# Fitting a helical minibinder to a β-sheet of holo-[acyl-carrier-protein] synthase

A β-sheet is an awkward surface to bind. Most of its backbone groups are already hydrogen-bonded to one another, and at this site, on holo-[acyl-carrier-protein] synthase from Methylacidiphilum, greasy side chains lie among small polar ones. A binder has to bury the former without stranding the latter. Nothing here rests on binding measurements; every structure and outcome is a prediction.

The target sequence: MDIIAVGIDLVENSRIESVLNRFGDRFLKKIYRETELAYCFSMTNPIPHLSARFAAKEAVIKALGSPIAYWKDIEVFSKKNRAPQLFFHGEVLKLSSSRGVSSTYISLSHCRSTSAAVVILTG

The starting binder, 77 residues long: GHKDDKDKITKFIEAAIQIIIIVAEAKADKKDDDDKEEREIKKKFKKRYREMQRIGKDNGDPSAVIAYIMRMFKRFL

Backbone model:
């Protein structure tokens, strides 16, 4: 097993809240898949969960060196009381495969002001 | 085996994310001048950092993963 890339990103929760207040569904549908929205909005406060997933997508984009941000090609799959998982689609899947990525590791966390993601891509 | 490697990486990444959040909390809370709260944040940071060092030592020889992540954390500190 080889480490191919590591990505880290932090997102201010208030930035996500501001963008959501200004752009609503257009923002959500541009960035997130329906499975991600269903999970986030099942939470009492969806903002840190939306922010953490945005951070995860940014972390993957940085780790792969993707020239274009294919937001919906990076899916954070979540179930209650289980660790999150990454799934790649479309252009991100093609890019990660060409880099030799066969496994992904992700962790998410947040505090009141900030959400963060760390990703490790292995192959 | 492969299961052991997955467990090590998972434990390491979970410890790493906690350190990142501790730093983020410290930066956010600095707008409130409270020495007690700062001491608690530093205590949480030291605890998580020691856990990450222990995970590296328990592997006997720090992997390239551990070394890379430790260098990245220095940028956030």
């Amino acid at each position: 097993m080889d480490i191919i890339a590591v990505g880290i990103d932090l997102v201010e929760n208030s930035r996500i809240e501001s963008v959501l207040n200004r752009f609503g569904d257009r923002f959500l549908k541009k960035i997130y898949r329906e499975t991600e929205l269903a999970y986030c909005f099942s939470m009492t406060n969806p903002i840190p969960h939306l922010s953490a997933r945005f951070a995860a997508k940014e972390a993957v984009i940085k780790a792969l060196g993707s020239p274009i941000a294919y937001w919906k090609d990076i899916e954070v799959f979540s179930k209650k009381n289980r660790a999150p998982q990454l799934f790649f689609h479309g252009e991100v899947l093609k890019l990660s495969s060409s880099r030799g990525v066969s496994s992904t590791y992700i962790s998410l966390s947040h505090c009141r002001s900030t959400s963060a993601a760390v990703v490790i891509l292995t192959g | 085996g492969h299961k052991d490697d997955k467990d090590k990486i998972t434990k390491f990444i979970e410890a790493a994310i906690q350190i990142i959040i501790i730093v983020a909390e410290a930066k956010a809370d600095k707008k409130d001048d409270d020495d007690k709260e700062e001491r608690e944040i530093k205590k949480k940071f030291k605890k998580r950092y020691r856990e990450m060092q222990r995970i590296g030592k328990d592997n006997g020889d720090p992997s390239a993963v551990i070394a890379y992540i430790m260098r990245m954390f220095k940028r956030f500190l």

The start has no reliably modelled position on the target. Each design mutates the running best, initially this sequence, and is compared with it. Mutations are always in the binder.

## Design 1: Ile17→Asp and Glu25→Tyr

With Ile17→Asp and Glu25→Tyr, both in helix 1, the design ranks lower. Neither it nor its parent docks convincingly, so contacts offer no explanation. Chemically, a hydrophobic side chain becomes an acid and an acid becomes aromatic.

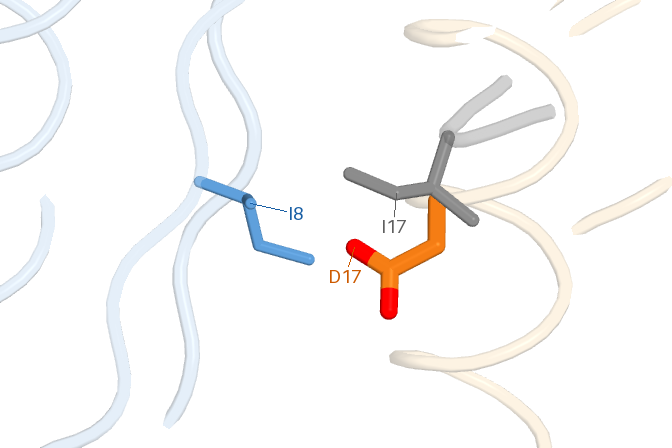
Ile17→Asp near target Ile8, with the old binder laid onto the new pose; old side chains are gray, new ones orange and target residues blue. Throughout, dashed lines are the polar contacts of just the one model drawn; the text counts only contacts that most of the models share.

## Design 2: Glu14→Leu and Gln18→Met

Glu14→Leu with Gln18→Met gives weaker predicted binding. These positions are a turn apart on helix 1, so the pair makes a polar patch greasy, but the binder's placement remains uncertain.

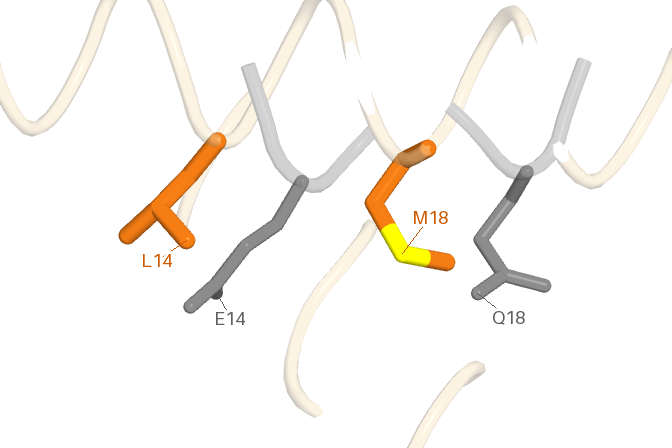
Glu14→Leu and Gln18→Met, with the old binder laid onto the new pose and no target residue near enough to draw.

## Design 3: Ile17→Leu and Ile21→Val

Combining Ile17→Leu and Ile21→Val ranks worse. Both keep helix 1 aliphatic, one moving a branch and the other removing a carbon. There is still no trustworthy complex from which to read a cause.

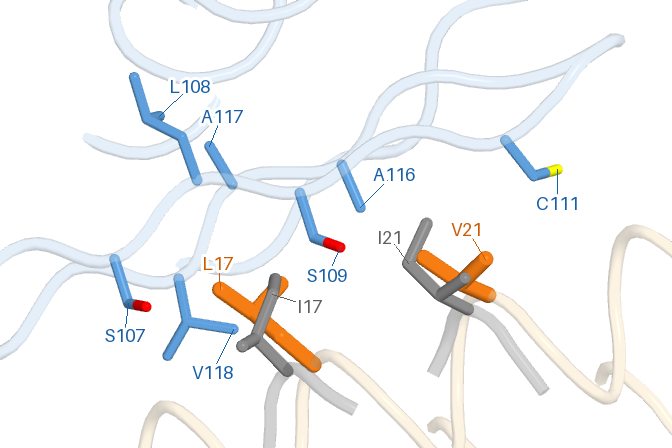
Ile17→Leu and Ile21→Val with target Ser107 to Ser109, Cys111 and Ala116 to Val118.

## Design 4: Ile9→Thr and Val65→Ser

For Ile9→Thr in helix 1 and Val65→Ser in helix 3, predicted affinity is lower. Each replaces a hydrocarbon side chain with a smaller alcohol. Losing nonpolar surface may matter, though the docking is too uncertain to show it.

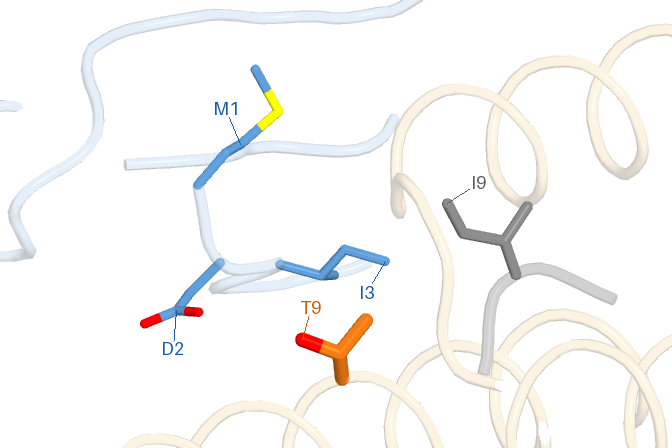
Ile9→Thr near target Met1, Asp2 and Ile3, with the old binder laid onto the new pose.

## Design 5: Thr10→Gln and Ile69→Leu

Thr10→Gln together with Ile69→Leu ranks higher, and the pair enters the running best. A credible complex now appears. Gln10, on helix 1, hydrogen-bonds to the backbone of target Ile106, which its longer side chain plausibly helps it reach. Leu69, on helix 3, only grazes target Ile8 and Ile120, though leucine also suits a helix better than isoleucine does. Either mutation could be responsible.

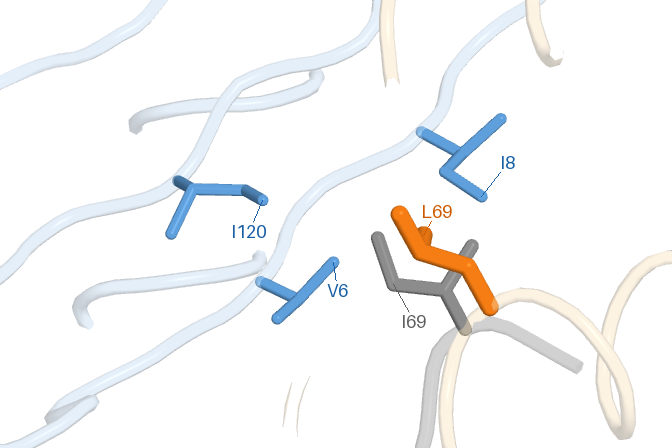
Ile69→Leu with target Val6, Ile8 and Ile120.

## Design 6: Ile9→Val and Ala64→Pro

With Ile9→Val and Ala64→Pro, predicted binding is much stronger, and both are carried forward. Val9 keeps isoleucine's contacts with target Met1 and Tyr105 but gives up Ile120. Pro64, in helix 3, stays clear of the target, as alanine did.

Binder Lys6 now meets target Met1 and Leu69 meets target Ile3, while the Gln10 hydrogen bond and Tyr68's contact with target Val6 disappear. The binder seems to reseat itself, whether through the smaller side chain or the stiffer backbone.

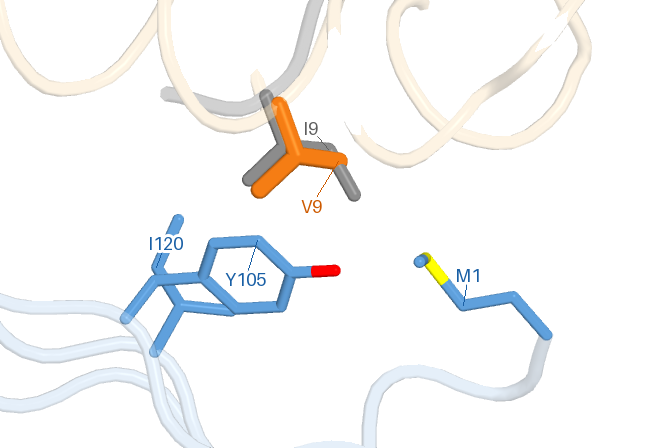
Ile9→Val with target Met1, Tyr105 and Ile120.

## Design 7: Ile17→Ala and Ile22→Leu

Ile17→Ala plus Ile22→Leu ranks about the same and is not kept. Ile17 spans target Ser107 to Ser109 and Ala116 to Val118, whereas alanine reaches only Ser107. Position 22 makes no lasting contact either way. Binder Ile21 picks up target Thr114 and Asp5 loses target Met1. Broad contact, it seems, need not make a residue indispensable.

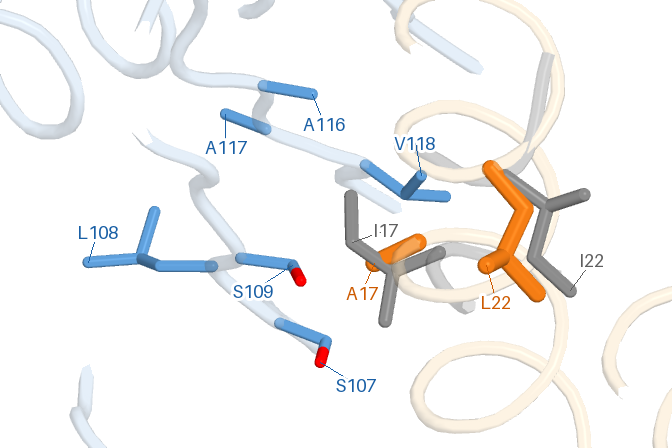
Ile17→Ala and Ile22→Leu with target Ser107 to Ser109 and Ala116 to Val118.

## Design 8: Ile13→Ala and Asp61→Phe

The pair Ile13→Ala and Asp61→Phe is predicted to destabilize the complex greatly. Ile13, on helix 1, lies across target Tyr105 to Ser107 and Val118 to Ile120; alanine merely brushes Ser107, Val118 and Ile120. In a loop, Phe61 reaches target Ile3, which aspartate did not, while binder Tyr68 and Leu69 both lose that residue.

Lys6 also leaves target Met1. Gains elsewhere, including the Gln10 hydrogen bond, do not compensate. This comparison cannot apportion the loss between the mutations.

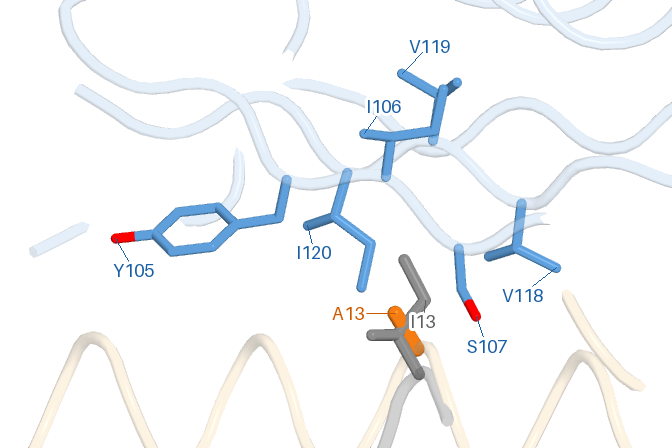
Ile13→Ala with target Tyr105 to Ser107 and Val118 to Ile120.

## Design 9: Glu14→Asp and Glu25→Val

Glu14→Asp with Glu25→Val ranks lower. Asp14 hydrogen-bonds to target Ser107, which glutamate hardly reached, and Val25 keeps the contact with target Cys111. The Gln10 hydrogen bond returns, while Asp5 loses target Met1. These contacts explain little, but both new residues are poorer helix formers than glutamate, which could offset the added bonds.

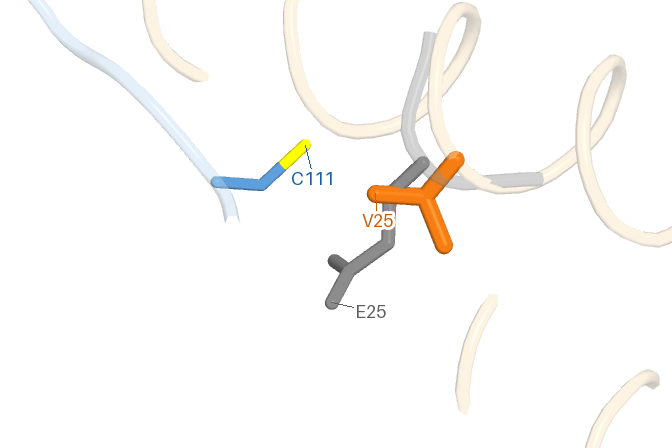
Glu25→Val beside target Cys111.

## Design 10: Asp29→Glu and Leu69→Val

Predicted affinity is lower with Asp29→Glu and Leu69→Val. The loop residue Asp29 forms a salt bridge with target Arg112 that glutamate, despite its equal charge, does not keep. Val69 loses leucine's hold on target Ile3 and Ile120, and binder Tyr68 and Phe76 lose target Ile3 and Ile8, respectively. Helix 3 appears to loosen, although the salt bridge may also count.

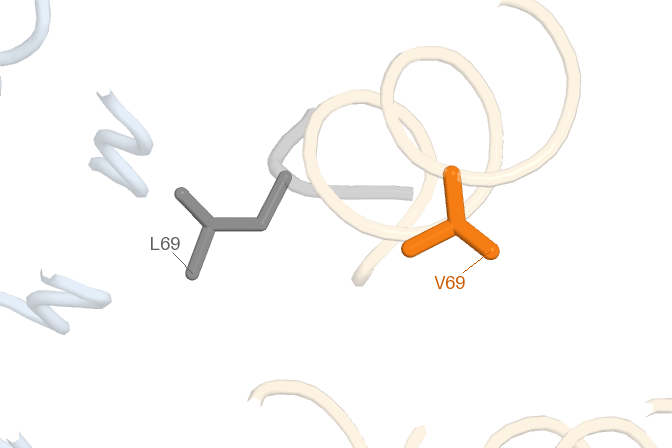
Leu69→Val, with the old binder laid onto the new pose and no target residue within drawing range.

## Design 11: Ile13→Tyr and Leu69→Ile

Ile13→Tyr and Leu69→Ile together rank far worse. The binder no longer has a dependable placement. Ile13 sits directly against the target's strands, where a phenol ring may not fit, but position 69 also reverts to its starting residue, so the cause is ambiguous.

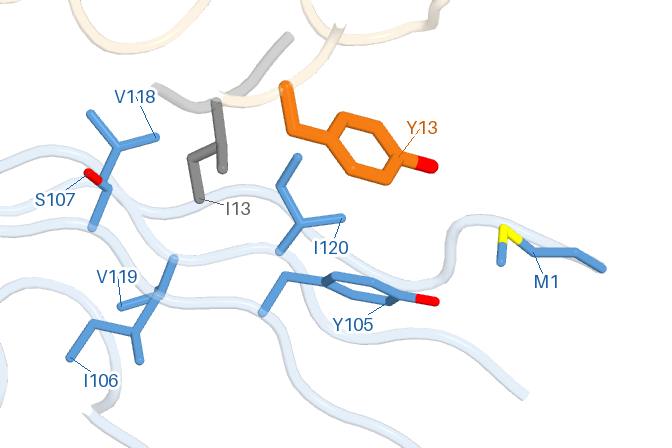
Ile13→Tyr laid onto the earlier design's pose, with target Met1, Tyr105 to Ser107 and Val118 to Ile120.

## Design 12: Asp5→Leu and Leu69→Ile

With Asp5→Leu and Leu69→Ile, predicted binding is much weaker. Leu5 rests on target Met1, as aspartate did. Ile69 keeps target Ile3 but trades Ile120 for Val6. Binder Lys6, Tyr68 and Phe76 lose contacts, while Met72 gains target Ile8 and Gln10 regains its hydrogen bond.

Every replacement of Leu69 so far is β-branched and accompanies a loss. That suggests leucine's shape matters, though it is never changed alone.

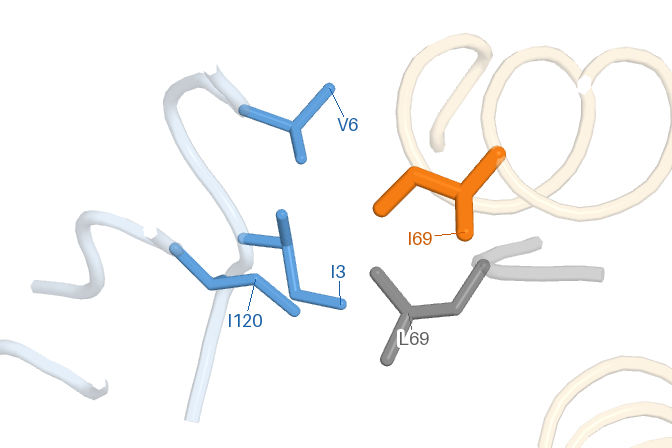
Leu69→Ile with target Ile3, Val6 and Ile120.

## Design 13: Ile20→Pro and Asp29→Ala

Ile20→Pro with Asp29→Ala leaves predicted affinity essentially unchanged, and the running best stands. Pro20 preserves the contact with target Leu10, although proline normally strains a helix. Ala29 gives up the salt bridge to target Arg112, so that bridge looks dispensable. Compensation may come from the Gln10 hydrogen bond, Met72 on target Val6 and Phe73 on target Val118.

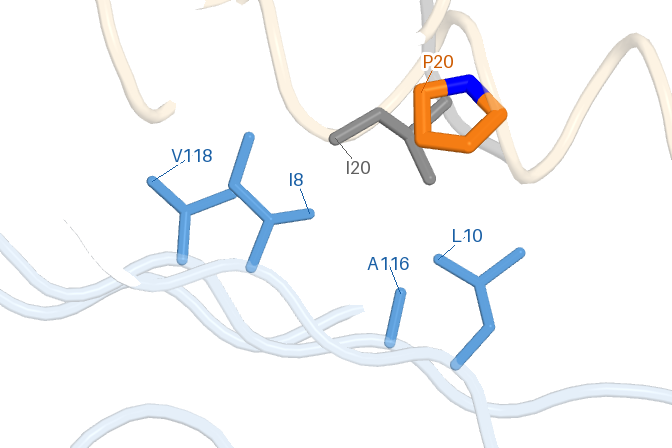
Ile20→Pro with target Ile8, Leu10, Ala116 and Val118.

## Design 14: Gln18→Tyr and Glu25→Arg

Gln18→Tyr plus Glu25→Arg ranks much lower. Beforehand, Gln18 skims target Ser109 and Glu25 lies against target Cys111; afterwards the docking is unreliable. Added bulk at position 18 could interfere, as could a positive charge placed near target Arg112.

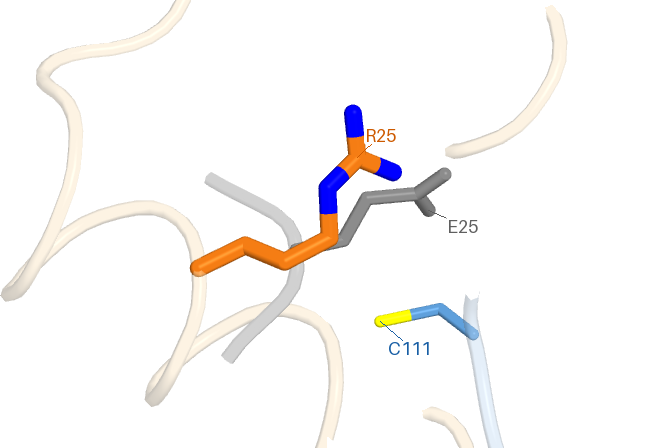
Glu25→Arg beside target Cys111.

## Design 15: Val9→Phe and Tyr68→Arg

Val9→Phe and Tyr68→Arg are predicted to destabilize the complex substantially. Phe9 adds target Ile3 to valine's contacts with Met1 and Tyr105. Arg68 replaces tyrosine's packing against target Ile3 with a hydrogen bond to its backbone, and binder Lys6 loses target Met1. The ring may crowd this corner, or the charged side chain may cover a greasy patch poorly.

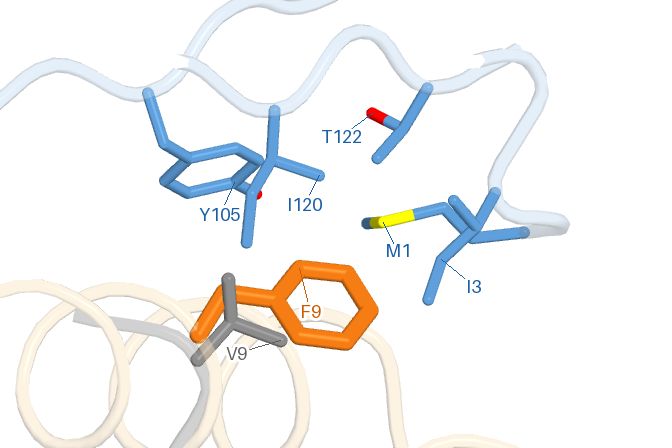
Val9→Phe with target Met1, Ile3, Tyr105, Ile120 and Thr122.

## Design 16: Ile13→Met and Phe73→Leu

For Ile13→Met with Phe73→Leu, predicted affinity is far lower. Met13 touches the same target residues as isoleucine. Leu73, on helix 3, loses phenylalanine's light contact with target Ile8, and binder Asp5 leaves target Met1. Such modest changes hardly explain the drop; methionine's length or altered packing within the binder might contribute.

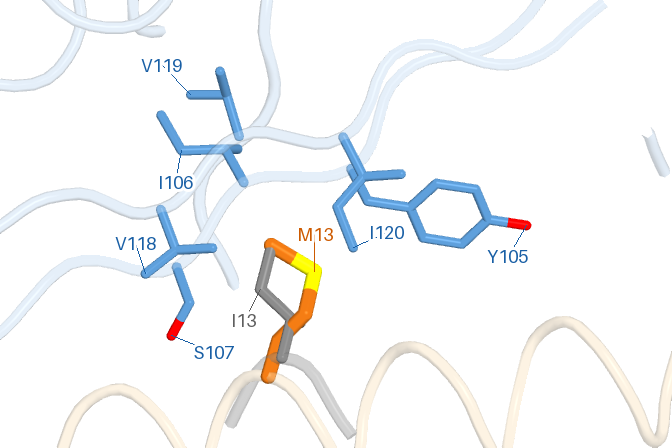
Ile13→Met with target Tyr105 to Ser107 and Val118 to Ile120.

## Design 17: Ile13→Ala and Lys42→Gln

Ile13→Ala paired with Lys42→Gln ranks better, and both join the running best. Ala13 again exchanges isoleucine's broad packing for light contact with target Ser107, Val118 and Ile120. Position 42, on helix 2, has no persistent target contact before or after.

Design 8 has the same parent and the same alanine, so its loss now points toward Phe61. A small, helix-favoring residue may let helix 1 sit more comfortably on the sheet, but removing the lysine's charge could also help.

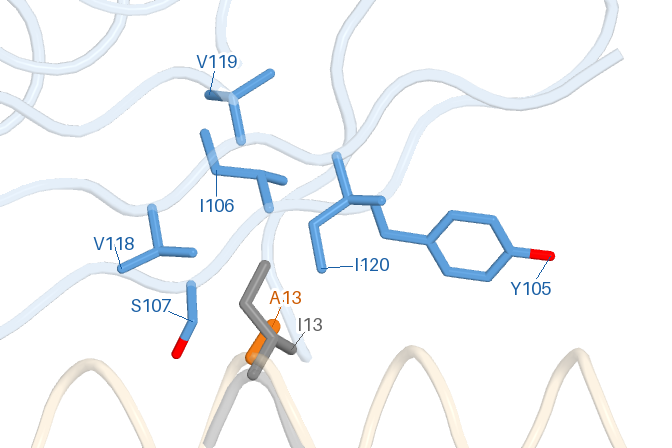
Ile13→Ala against target Tyr105 to Ser107 and Val118 to Ile120.

## Design 18: Glu25→Gln and Asp61→Phe

With Glu25→Gln and Asp61→Phe, the design ranks far lower. Gln25 stays on target Cys111 but has no charge. Phe61 reaches target Ile3 and Ile120, and once more Tyr68 and Leu69 lose Ile3 while Lys6 loses target Met1. New contacts from binder Phe12, Ala16 and Leu69 do not make up for it. The repeated pattern suggests that the ring displaces helix 3 from Ile3.

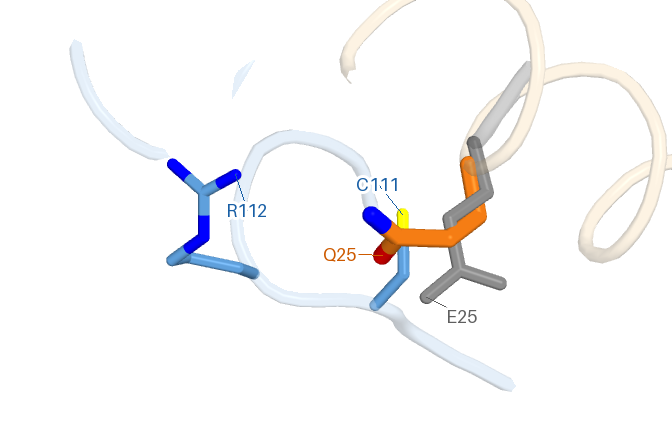
Glu25→Gln with target Cys111 and Arg112.

## Design 19: Ala13→Gln and Ala24→Glu

Ala13→Gln with Ala24→Glu gives much weaker predicted binding. The binder loses its well-defined placement. Both alanines face the target, Ala13 near Ser107, Val118 and Ile120, and Ala24 against Thr114. Longer polar side chains may lack both room and hydrogen-bonding partners there.

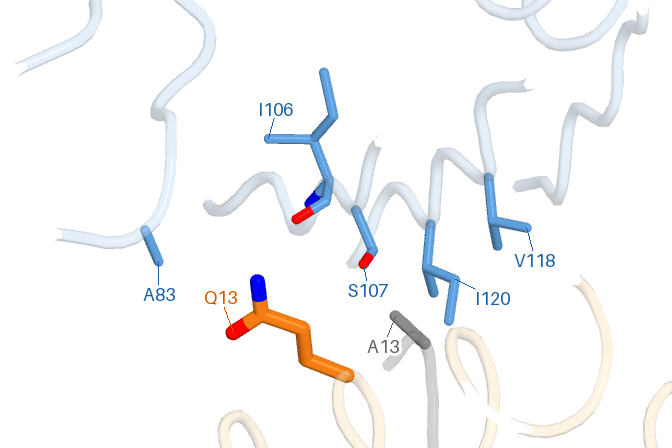
Ala13→Gln laid onto the earlier design's pose, with target Ala83, Ile106, Ser107, Val118 and Ile120.

## What this target wants from a binder

The overall best is design 17, which ranks far higher than the start and has a confidently modelled interface. It carries Ile9→Val, Thr10→Gln, Ile13→Ala, Lys42→Gln, Ala64→Pro and Ile69→Leu.

Its sequence: GHKDDKDKVQKFAEAAIQIIIIVAEAKADKKDDDDKEEREIQKKFKKRYREMQRIGKDNGDPSPVIAYLMRMFKRFL

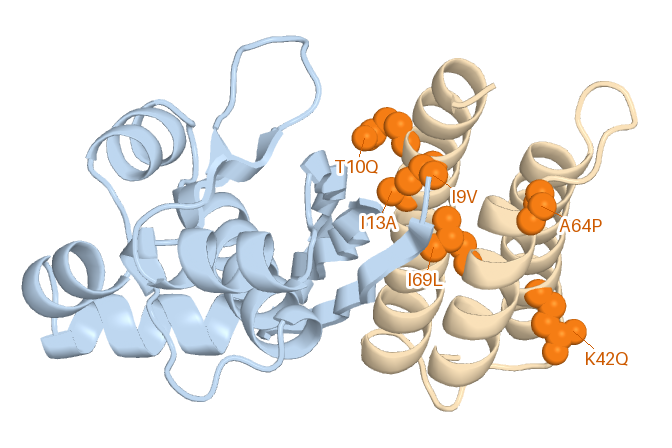
The final complex, with the target pale blue, the binder pale orange and side chains that differ from the start as orange spheres.

The predictions favor two helices presenting a mostly nonpolar face to the sheet. On helix 1, Asp5, Lys6 and Val9 gather around target Met1, with Val9 also reaching Tyr105 and Ile120. Gln10 hydrogen-bonds to the target Ile106 backbone in this model, though that bond comes and goes without tracking rank. Ile17 bridges the strands bearing target Ser107 and Val118, yet alanine appears tolerated there. Further along, Ile20 meets target Leu10, Ile21 covers target Ser109 to Cys111, Ala24 meets target Thr114 and Glu25 meets target Cys111.

On helix 3, Val65, Tyr68 and Leu69 cover target Ile3, while Phe73 and Phe76 cover target Ile8, with Phe76 extending to Leu10.

Since mutations come in pairs, individual preferences remain inferences. The predictions favor valine at 9 together with proline at 64, small residues at 13 and 24, leucine at 69 and glutamate at 25, where every replacement accompanies a loss. They disfavor long or aromatic side chains at 13, β-branching at 69, and phenylalanine at 9 or 61. Above all, they disfavor adding a contact at the expense of the packing already around target Met1 and Ile3.